Shaping a nanobody against the tail terminator

The surface this nanobody covered in the starting model ran across two helices of the tail terminator, a strand and several loops, and it mixed charged side chains with exposed aromatic ones. Every structure and every binding outcome here is a computed prediction, and none came from an assay.

The target sequence, which may be one domain of the protein: MITYPAWWRGGSPDAERTVKDLFTFAENTAAAGLSGVDVRSWLPTPKAAGEWLDQGNGYLRVYRVGGQINRDRRPWVDQTRIQIAAWCANRDDSWDLIEYVREMLWAFEDGGTVHRSETTRSGLNTTFIKVQGELLGPQLIPEQILDDKLVPVTFEIHTDRPKSLPDYRELLELDR

The starting nanobody: EVQLVESGGGLVQAGGSLRLSCVASGITLRYYSMAWYRQPPGNERDWVATINRVGTVYADSVKGRFTVSRDNAKNTLYLQMNSLEPEDTATYYCWDEDDRIWGQGTLVTVSS

In silico complex, binder last:
């Protein structure tokens, strides 16, 4: 039911959906060979989770926990904070899965292209990301976790504002 | 924006079959975790089945009778319901697990 002006073309890329696409959309190499993993932003009901885990499978929970736009650079850089947590039937499997995630994300240290499963509002089929840092490793959360089998990490992941976006200052008539 | 539109509900006799459809827009179903829920009259929504990128899971009450599948070319989720019982009477909903979005539902009535 929310509608926008016809000229609205979005803003900074959705880093949360971009990271999910990295591990789900088969055009991305990290996703193409990955099986037995359900990647989502919300964990399932206990009933569905138990059966999935009993099959020897796992989850990755991906969601944005914060960040801010750095406007001192052109294009503007969205400095996002993304949590990814592995949840498997046992700790060793969760650790192995989160190490896969860590290695694949750090491969973007110098930047790289993620193929998007849907065209973005700005009309793009890819998003460029650069992994800037691992803000919280697995060892920083154990005393607050009630379930030993959920292993999170938090990354700072940068995206650039698309160059194809219209000049919203002009569209808002702010320089009249 | 993500939209889910269910169809295929109707009146069917016990022992019969129906196939429900859920057409999605704004997401590519192949890569999303999707579920079917049902709400019997006067009751809460109850989980039926989940399909994700790599597999399926079913509630015990429908195992062997219901099959969830998808057609990636049509971006459509299906629920094949066989050996229907009066207890299967409910409004059936398609659910996007990631975005937490419901369809509007389609009514299935199973008569004795």
């Amino acid at each position: 039911m929310i509608t926008y002006p016809a000229w609205w073309r979005g803003g900074s890329p959705d880093a949360e959906r971009t990271v999910k696409d990295l591990f789900t959309f088969a055009e991305n190499t990290a996703a193409a060979g990955l099986s037995g993993v359900d990647v989502r932003s919300w964990l399932p009901t206990p009933k569905a989770a138990g059966e999935w885990l009993d099959q020897g499978n796992g989850y990755l929970r991906v969601y944005r926990v914060g960040g801010q736009i750095n406007r001192d650079r052109r294009p503007w850089v969205d400095q996002t904070r993304i949590q990814i947590a592995a949840w498997c039937a046992n700790r060793d499997d969760s650790w192995d899965l989160i190490e896969y995630v860590r290695e694949m994300l750090w491969a973007f240290e110098d930047g790289g292209t993620v193929h998007r499963s849907e065209t973005t509002r700005s009309g793009l089929n890819t998003t460029f990301i650069k992994v800037q840092g691992e803000l919280l490793g697995p060892q920083l959360i154990p005393e607050q976790i009630l379930d030993d089998k959920l292993v999170p990490v938090t990354f700072e992941i940068h995206t650039d504002r698309p160059k194809s976006l219209p000049d919203y200052r002009e569209l808002l008539e702010l320089d009249r | 924006e993500v939209q889910l539109v269910e169809s295929g509900g109707g009146l069917v006799q016990a022992g019969g079959s129906l196939r429900l459809s859920c057409v999605a827009s704004g997401i590519t179903l192949r890569y999303y975790s999707m579920a079917w829920y049902r709400q019997p009259p006067g009751n809460e929504r109850d989980w039926v089945a989940t399909i994700n990128r790599v597999g399926t899971v079913y509630a015990d009450s429908v195992k062997g009778r219901f099959t969830v599948s998808r057609d990636n070319a049509k971006n459509t989720l299906y629920l094949q319901m066989n050996s229907l019982e009066p207890e299967d009477t409910a409004t059936y909903y398609c659910w996007d697990e990631d975005d937490r979005i419901w369809g509007q539902g389609t009514l299935v009535t199973v008569s004795s």

Residues are numbered sequentially along each chain, without an antibody numbering scheme. Every change was made in the binder, and each trial began from the running best, at first the starting design.

Trial 1. We begin with R53L in CDR2 and E97D in CDR3. R53 lay against target T24 and hydrogen-bonded to the backbone of target L34 and V37, while E97 formed a salt bridge with target R40. With these changes introduced, what we saw was looser predicted binding. No reliable pose emerged. Leucine cannot make those hydrogen bonds and aspartate has less reach, so either might have contributed.

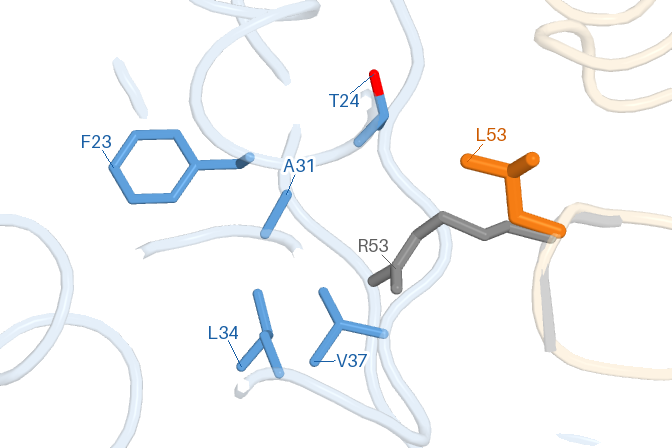
R53L near target F23, T24, L34 and V37, with the old side chain gray, the new one orange and target residues blue. Here and below, any dashes link polar atoms that lie close in one sampled model; the description keeps to bonds found in a majority of the models.

Trial 2. Next came I27Y and Y32H in CDR1, with R53E. I27 grazed target E118, Y32 hydrogen-bonded to target R17, and R53 held the target backbone. Relative to the running best, the trio weakened the predicted association. The model could not place the binder with confidence. Glutamate facing backbone carbonyls was one plausible cost among several.

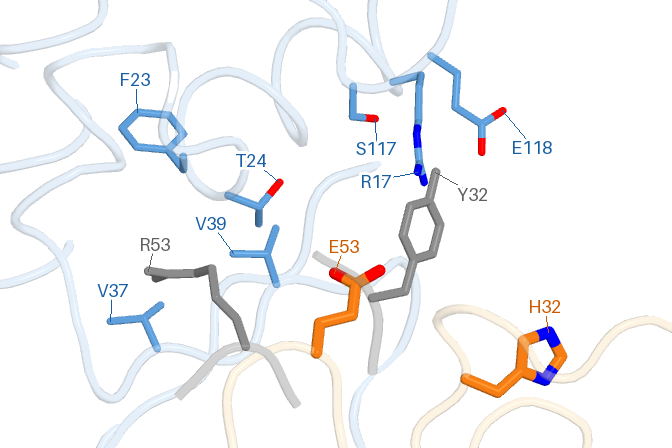
R53E and Y32H, with target R17, T24, V37 and E118.

Trial 3. Y31R, R53Y and E97Y replaced the CDR1 ring resting on target F25 and S117, the arginine beside target T24, and the partner of target R40. Carrying them, the binder was impaired in predicted binding, with no dependable pose. Giving up an aromatic contact and a salt bridge together may have been too much.

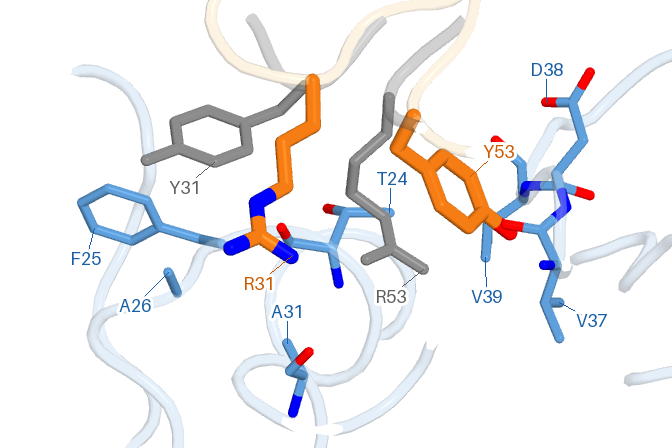
R53Y and Y31R laid onto the earlier design's pose, near target T24, F25 and V37.

Trial 4. I27R and Y31I stayed within CDR1, where I27 brushed target E118 and Y31 covered target F25 and S117. The prediction was looser binding, and the pose was uncertain. Isoleucine lacks a flat face to offer the target's phenylalanine, though the two changes were not separated.

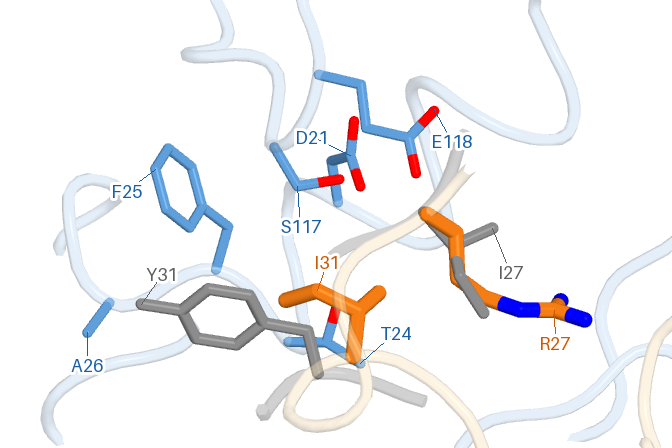
Y31I and I27R, with target T24, F25, S117 and E118.

Trial 5. R53Y alone replaced the arginine that reached the backbone of target L34 and V37. It weakened the modelled association, leaving no trustworthy pose. A long, rigid tyrosine perhaps fitted poorly beside target T24.

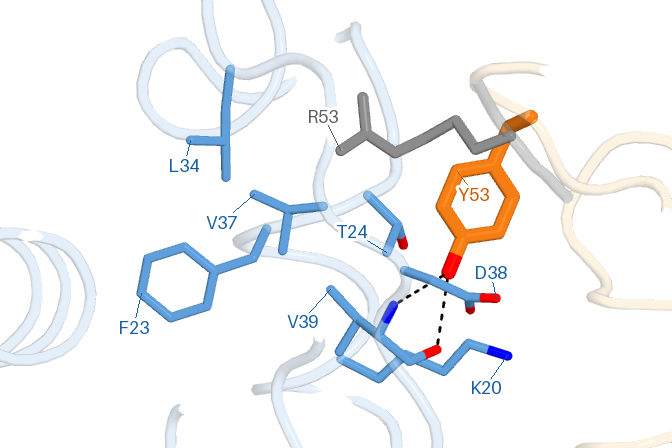
R53Y among target F23, T24, L34 and V37.

Trial 6. T28D and Y32D in CDR1 came with N52S in CDR2. The backbone of T28 bonded to target E118, Y32 bonded to target R17, and N52 bonded to target D38 while touching target W52. This binder was impaired in computed binding and could not be docked convincingly. Serine may have been too short for target D38, and an acid near target E118 may have been repelled.

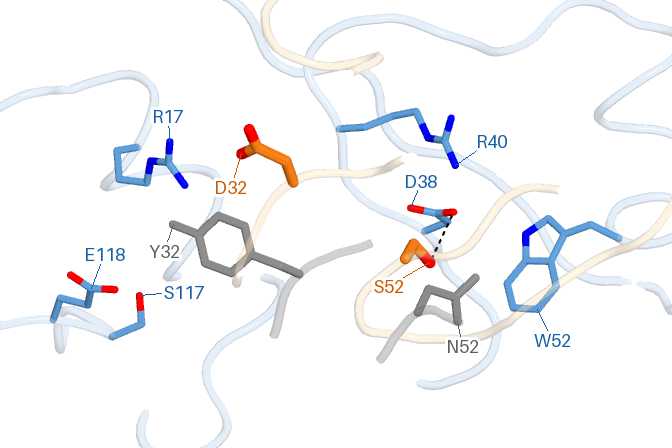
N52S and Y32D, with target R17, D38 and W52.

Trial 7. R53H put a small ring in place of the arginine that touched target T24 and bonded to the target backbone. What we saw was much tighter predicted binding, and this became the running best. H53 kept the contact with target T24 without those hydrogen bonds. Binder T28 now packed against target E118 and framework W47 against target E51, while binder V54 left target G36. I infer that a compact side chain let the whole binder seat better.

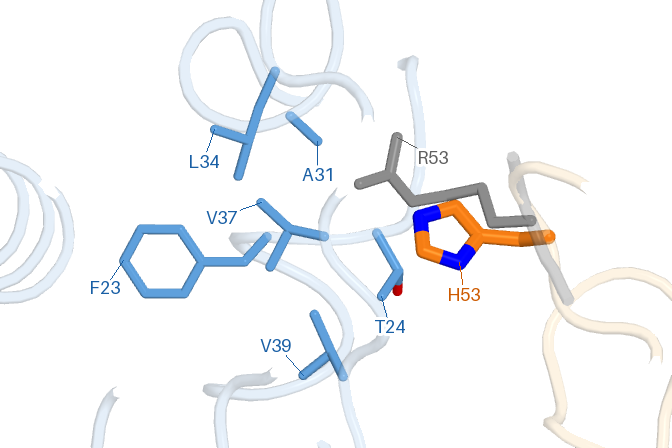
R53H beside target F23, T24, L34 and V37.

Trial 8. Y31W, V57A and D98W touched all three CDRs. Y31 rested on target F25 and S117, and V57 on target E51 and W52. D98 formed a salt bridge with target K20, leaned on target R40 and hydrogen-bonded with target S41 and W42. The combination greatly weakened the predicted association. With no credible pose to inspect, I cannot assign the loss to any one change.

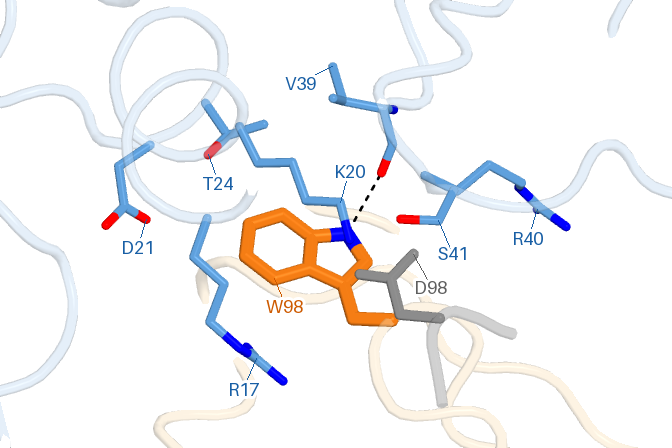
D98W, with target R17, K20, R40 and S41.

Trial 9. Y32N, N52T and H53R altered the residues meeting target R17, target D38 and W52, and target T24, respectively. Carrying them, the binder was severely impaired in predicted binding and had no clear pose. Restoring the arginine undid the earlier gain, and the two shorter side chains may have added to the cost.

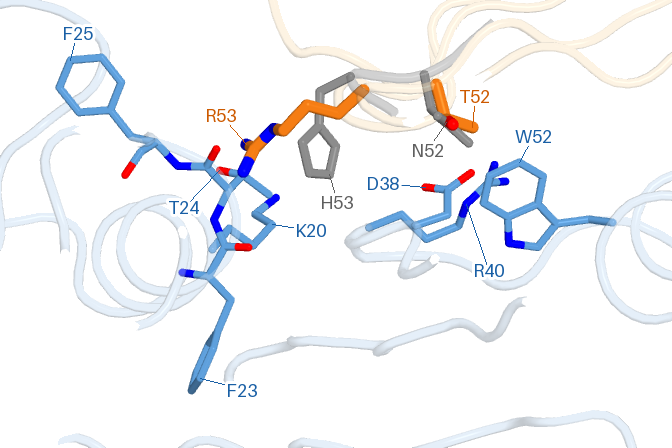
H53R and N52T laid onto the earlier design's pose, near target T24, D38 and W52.

Trial 10. Y32W, Y58F and E97G replaced the partner of target R17, a CDR2 residue skimming target E51, and the partner of target R40. The model gave much looser binding. The pose shifted: W32 moved onto target K20 and T24, while the backbones of F58 and G97 bonded to target Q55 and W42. The framework gained some contacts, but binder T28 lost its bond to target E118. The new contacts apparently did not make up for the lost polar pairings.

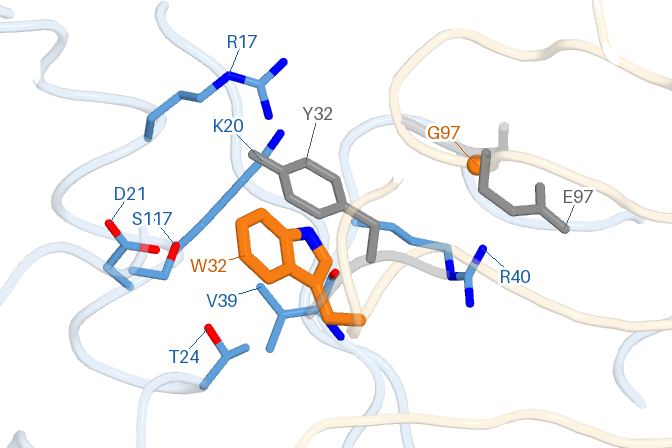
Y32W and E97G, with target R17, K20, T24 and R40.

Trial 11. T50W enlarged a CDR2 residue that only just reached target R40. Relative to the running best, it sharply weakened the computed association. No firm pose remained, which suggests too little room there for an indole.

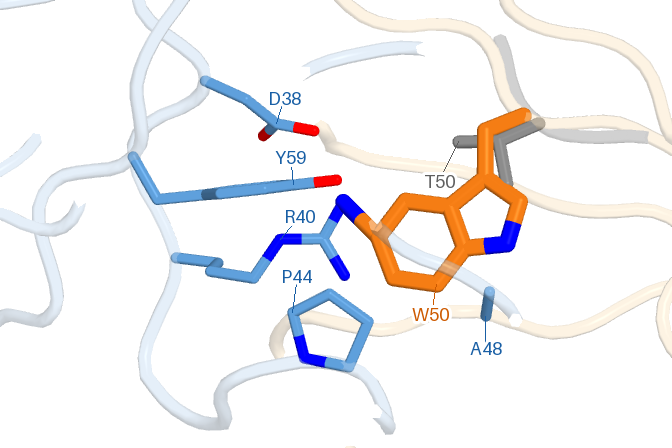
T50W near target D38, R40 and A48.

Trial 12. R30E in CDR1 came with Y31W and V57A. R30 had no steady contact, Y31 lay on target F25 and S117, and V57 on target E51 and W52. Carrying these, the binder was greatly improved in predicted binding, and all three went forward. W31 spread over target T24, F25, A26 and S117, and its backbone bonded to target K20. A57 still touched target W52, and E30 had no steady partner. Binder T56 gained a backbone bond to target Q55, while binder Y32 lost its bond to target R17. The broader ring is a tempting explanation, but Y31W and V57A were also in trial 8, so context mattered.

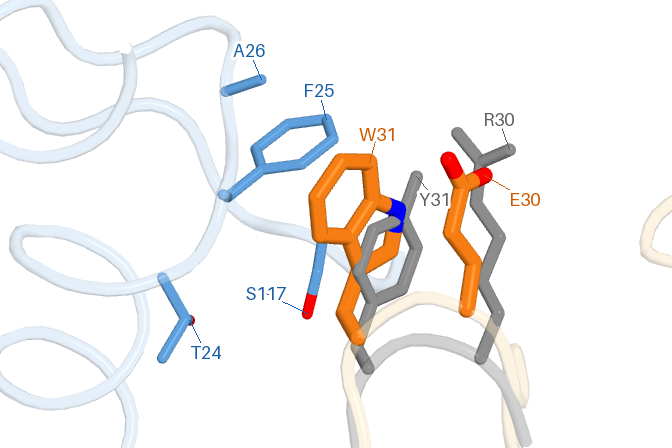
Y31W and R30E, with target T24, F25, A26 and S117.

Trial 13. T50Y replaced the threonine now lightly touching target D38, R40 and A48. What we saw was far looser predicted binding, without a reliable pose. Two large rings had each been costly here, probably through crowding.

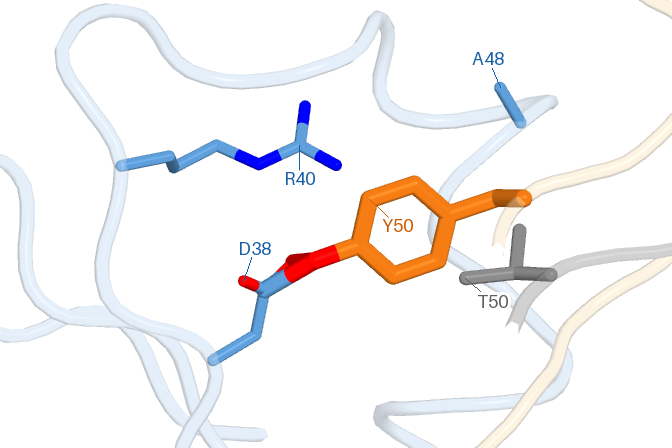
T50Y among target D38, R40 and A48.

Trial 14. I27H came with T56M and Y58K in CDR2. I27 and Y58 grazed target E118 and E51, and the backbone of T56 bonded to target Q55. The set weakened the predicted association. All three new residues kept the same contacts, which leaves the decline unexplained.

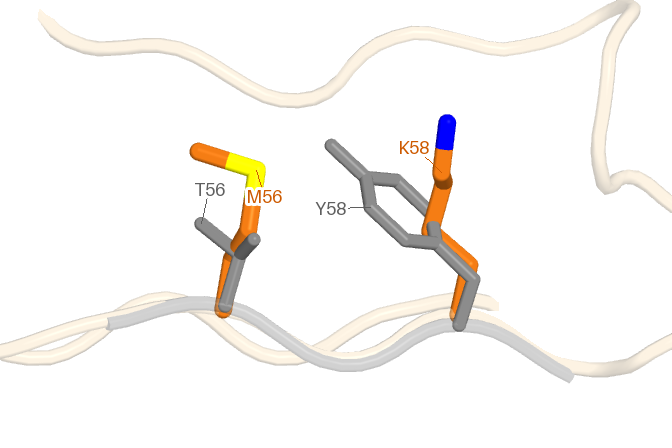
T56M and Y58K, with no target residue close enough to be drawn.

Trial 15. I27R and D98W replaced the isoleucine near target E118 and the aspartate paired with target K20. Carrying both, the binder was improved in modelled binding and became the running best. W98 lay against target E16, R17, K20, R40, S41 and V62, with a backbone bond to S41. Binder Y32 regained its bond to target R17, although R27 brought a like charge close to that same residue. Tryptophan can pack along the stems of lysine and arginine, which may have outweighed the lost salt bridge. Still, neither change was tested alone, and each had appeared in a losing combination.

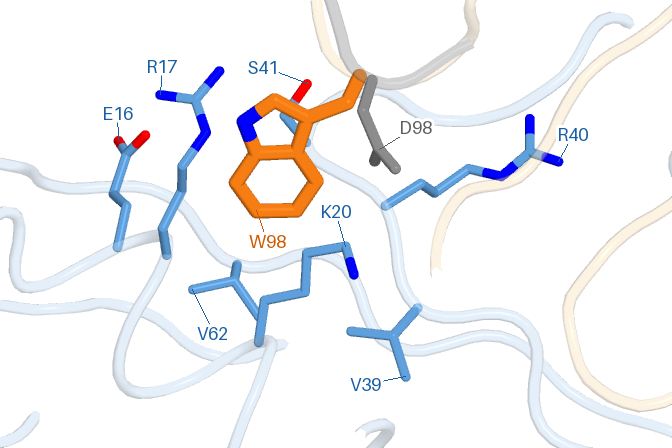
D98W surrounded by target E16, R17, K20, R40, S41 and V62.

Trial 16. H53R, by itself, replaced the histidine resting on target T24. The prediction was much looser binding, with no convincing pose. This mirrored trial 7 and again suggested that a compact fit mattered more than arginine's reach.

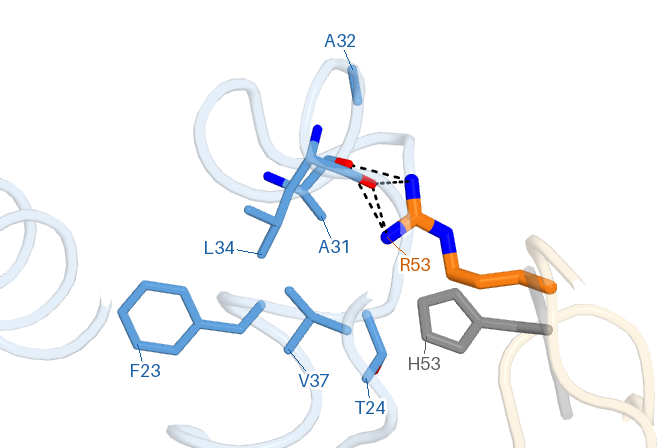
H53R beside target F23, T24, L34 and V37.

Trial 17. R27Q, Y32M and N52L replaced the arginine near target R17, the tyrosine meeting target R17 and K20, and the asparagine meeting target D38 and W52. Together they greatly weakened the predicted association, and the binder could not be placed reliably. Losing two hydrogen-bonding side chains probably outweighed any relief of repulsion.

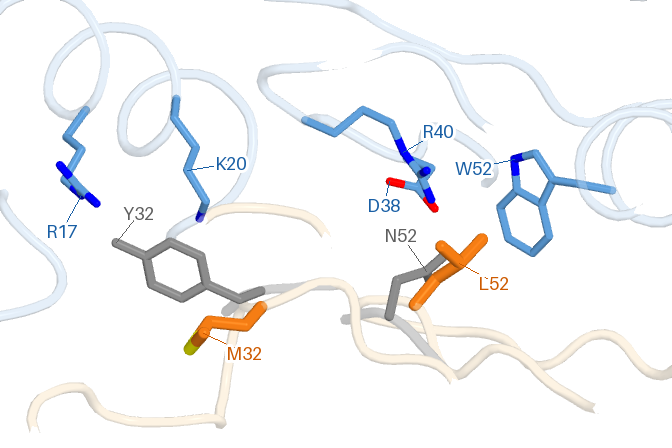
N52L and Y32M laid onto the earlier design's pose, near target R17, K20, D38 and W52.

Trial 18. Y32I came with R100G in CDR3. Y32 engaged target R17 and K20, and R100 lay against target W42. This binder was strongly impaired in computed binding, and its pose was unresolved. Isoleucine has no hydroxyl and glycine no side chain, so both contacts were plausibly lost.

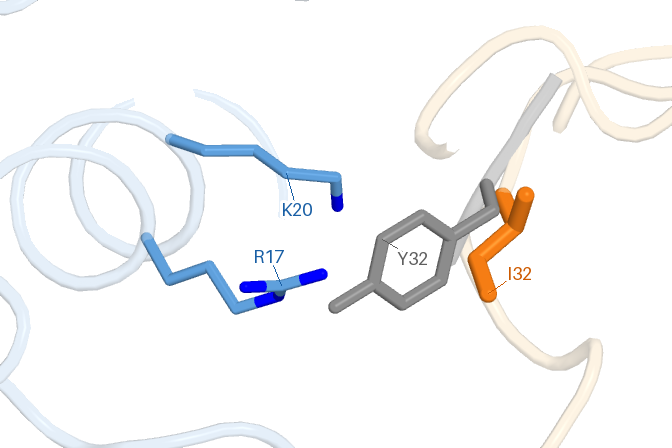
Y32I laid onto the earlier design's pose, near target R17 and K20.

The best design overall came from trial 15 and carried I27R, R30E, Y31W, R53H, V57A and D98W. Its interface was modelled with confidence, and its predicted binding was far better than at the start.

Its sequence: EVQLVESGGGLVQAGGSLRLSCVASGRTLEWYSMAWYRQPPGNERDWVATINHVGTAYADSVKGRFTVSRDNAKNTLYLQMNSLEPEDTATYYCWDEWDRIWGQGTLVTVSS

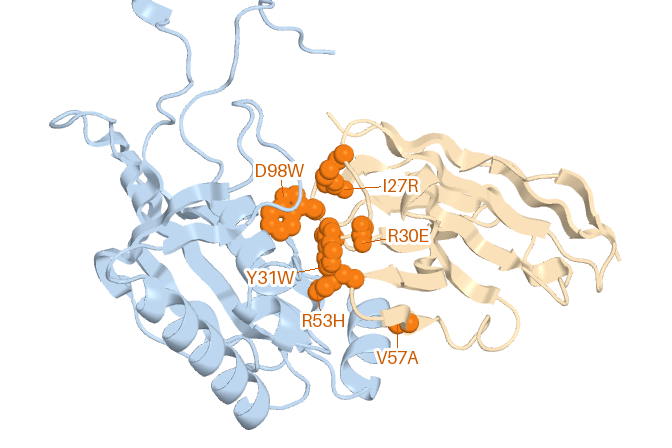
The final complex, with the target pale blue, the binder pale orange and side chains that differ from the start as orange spheres.

So what does this target want? The predictions most clearly favored a compact histidine at binder position 53, against target T24. They also favored tryptophan at 31, over target F25, and at 98, among target R17, K20 and R40, though only in combination with other changes.

Around these, the favored designs kept their polar pairings: binder Y32 and D99 with target R17, binder S33 and N52 with target D38, binder E97 with target R40, and binder K63 with target E51. Binder V54 and A57 covered target W52, and binder R100 covered target W42. None of these was tested alone, though every set that altered 32, 52 or 97 lost ground. The predictions argued most directly against arginine or tyrosine at binder position 53, and against a large ring at binder position 50.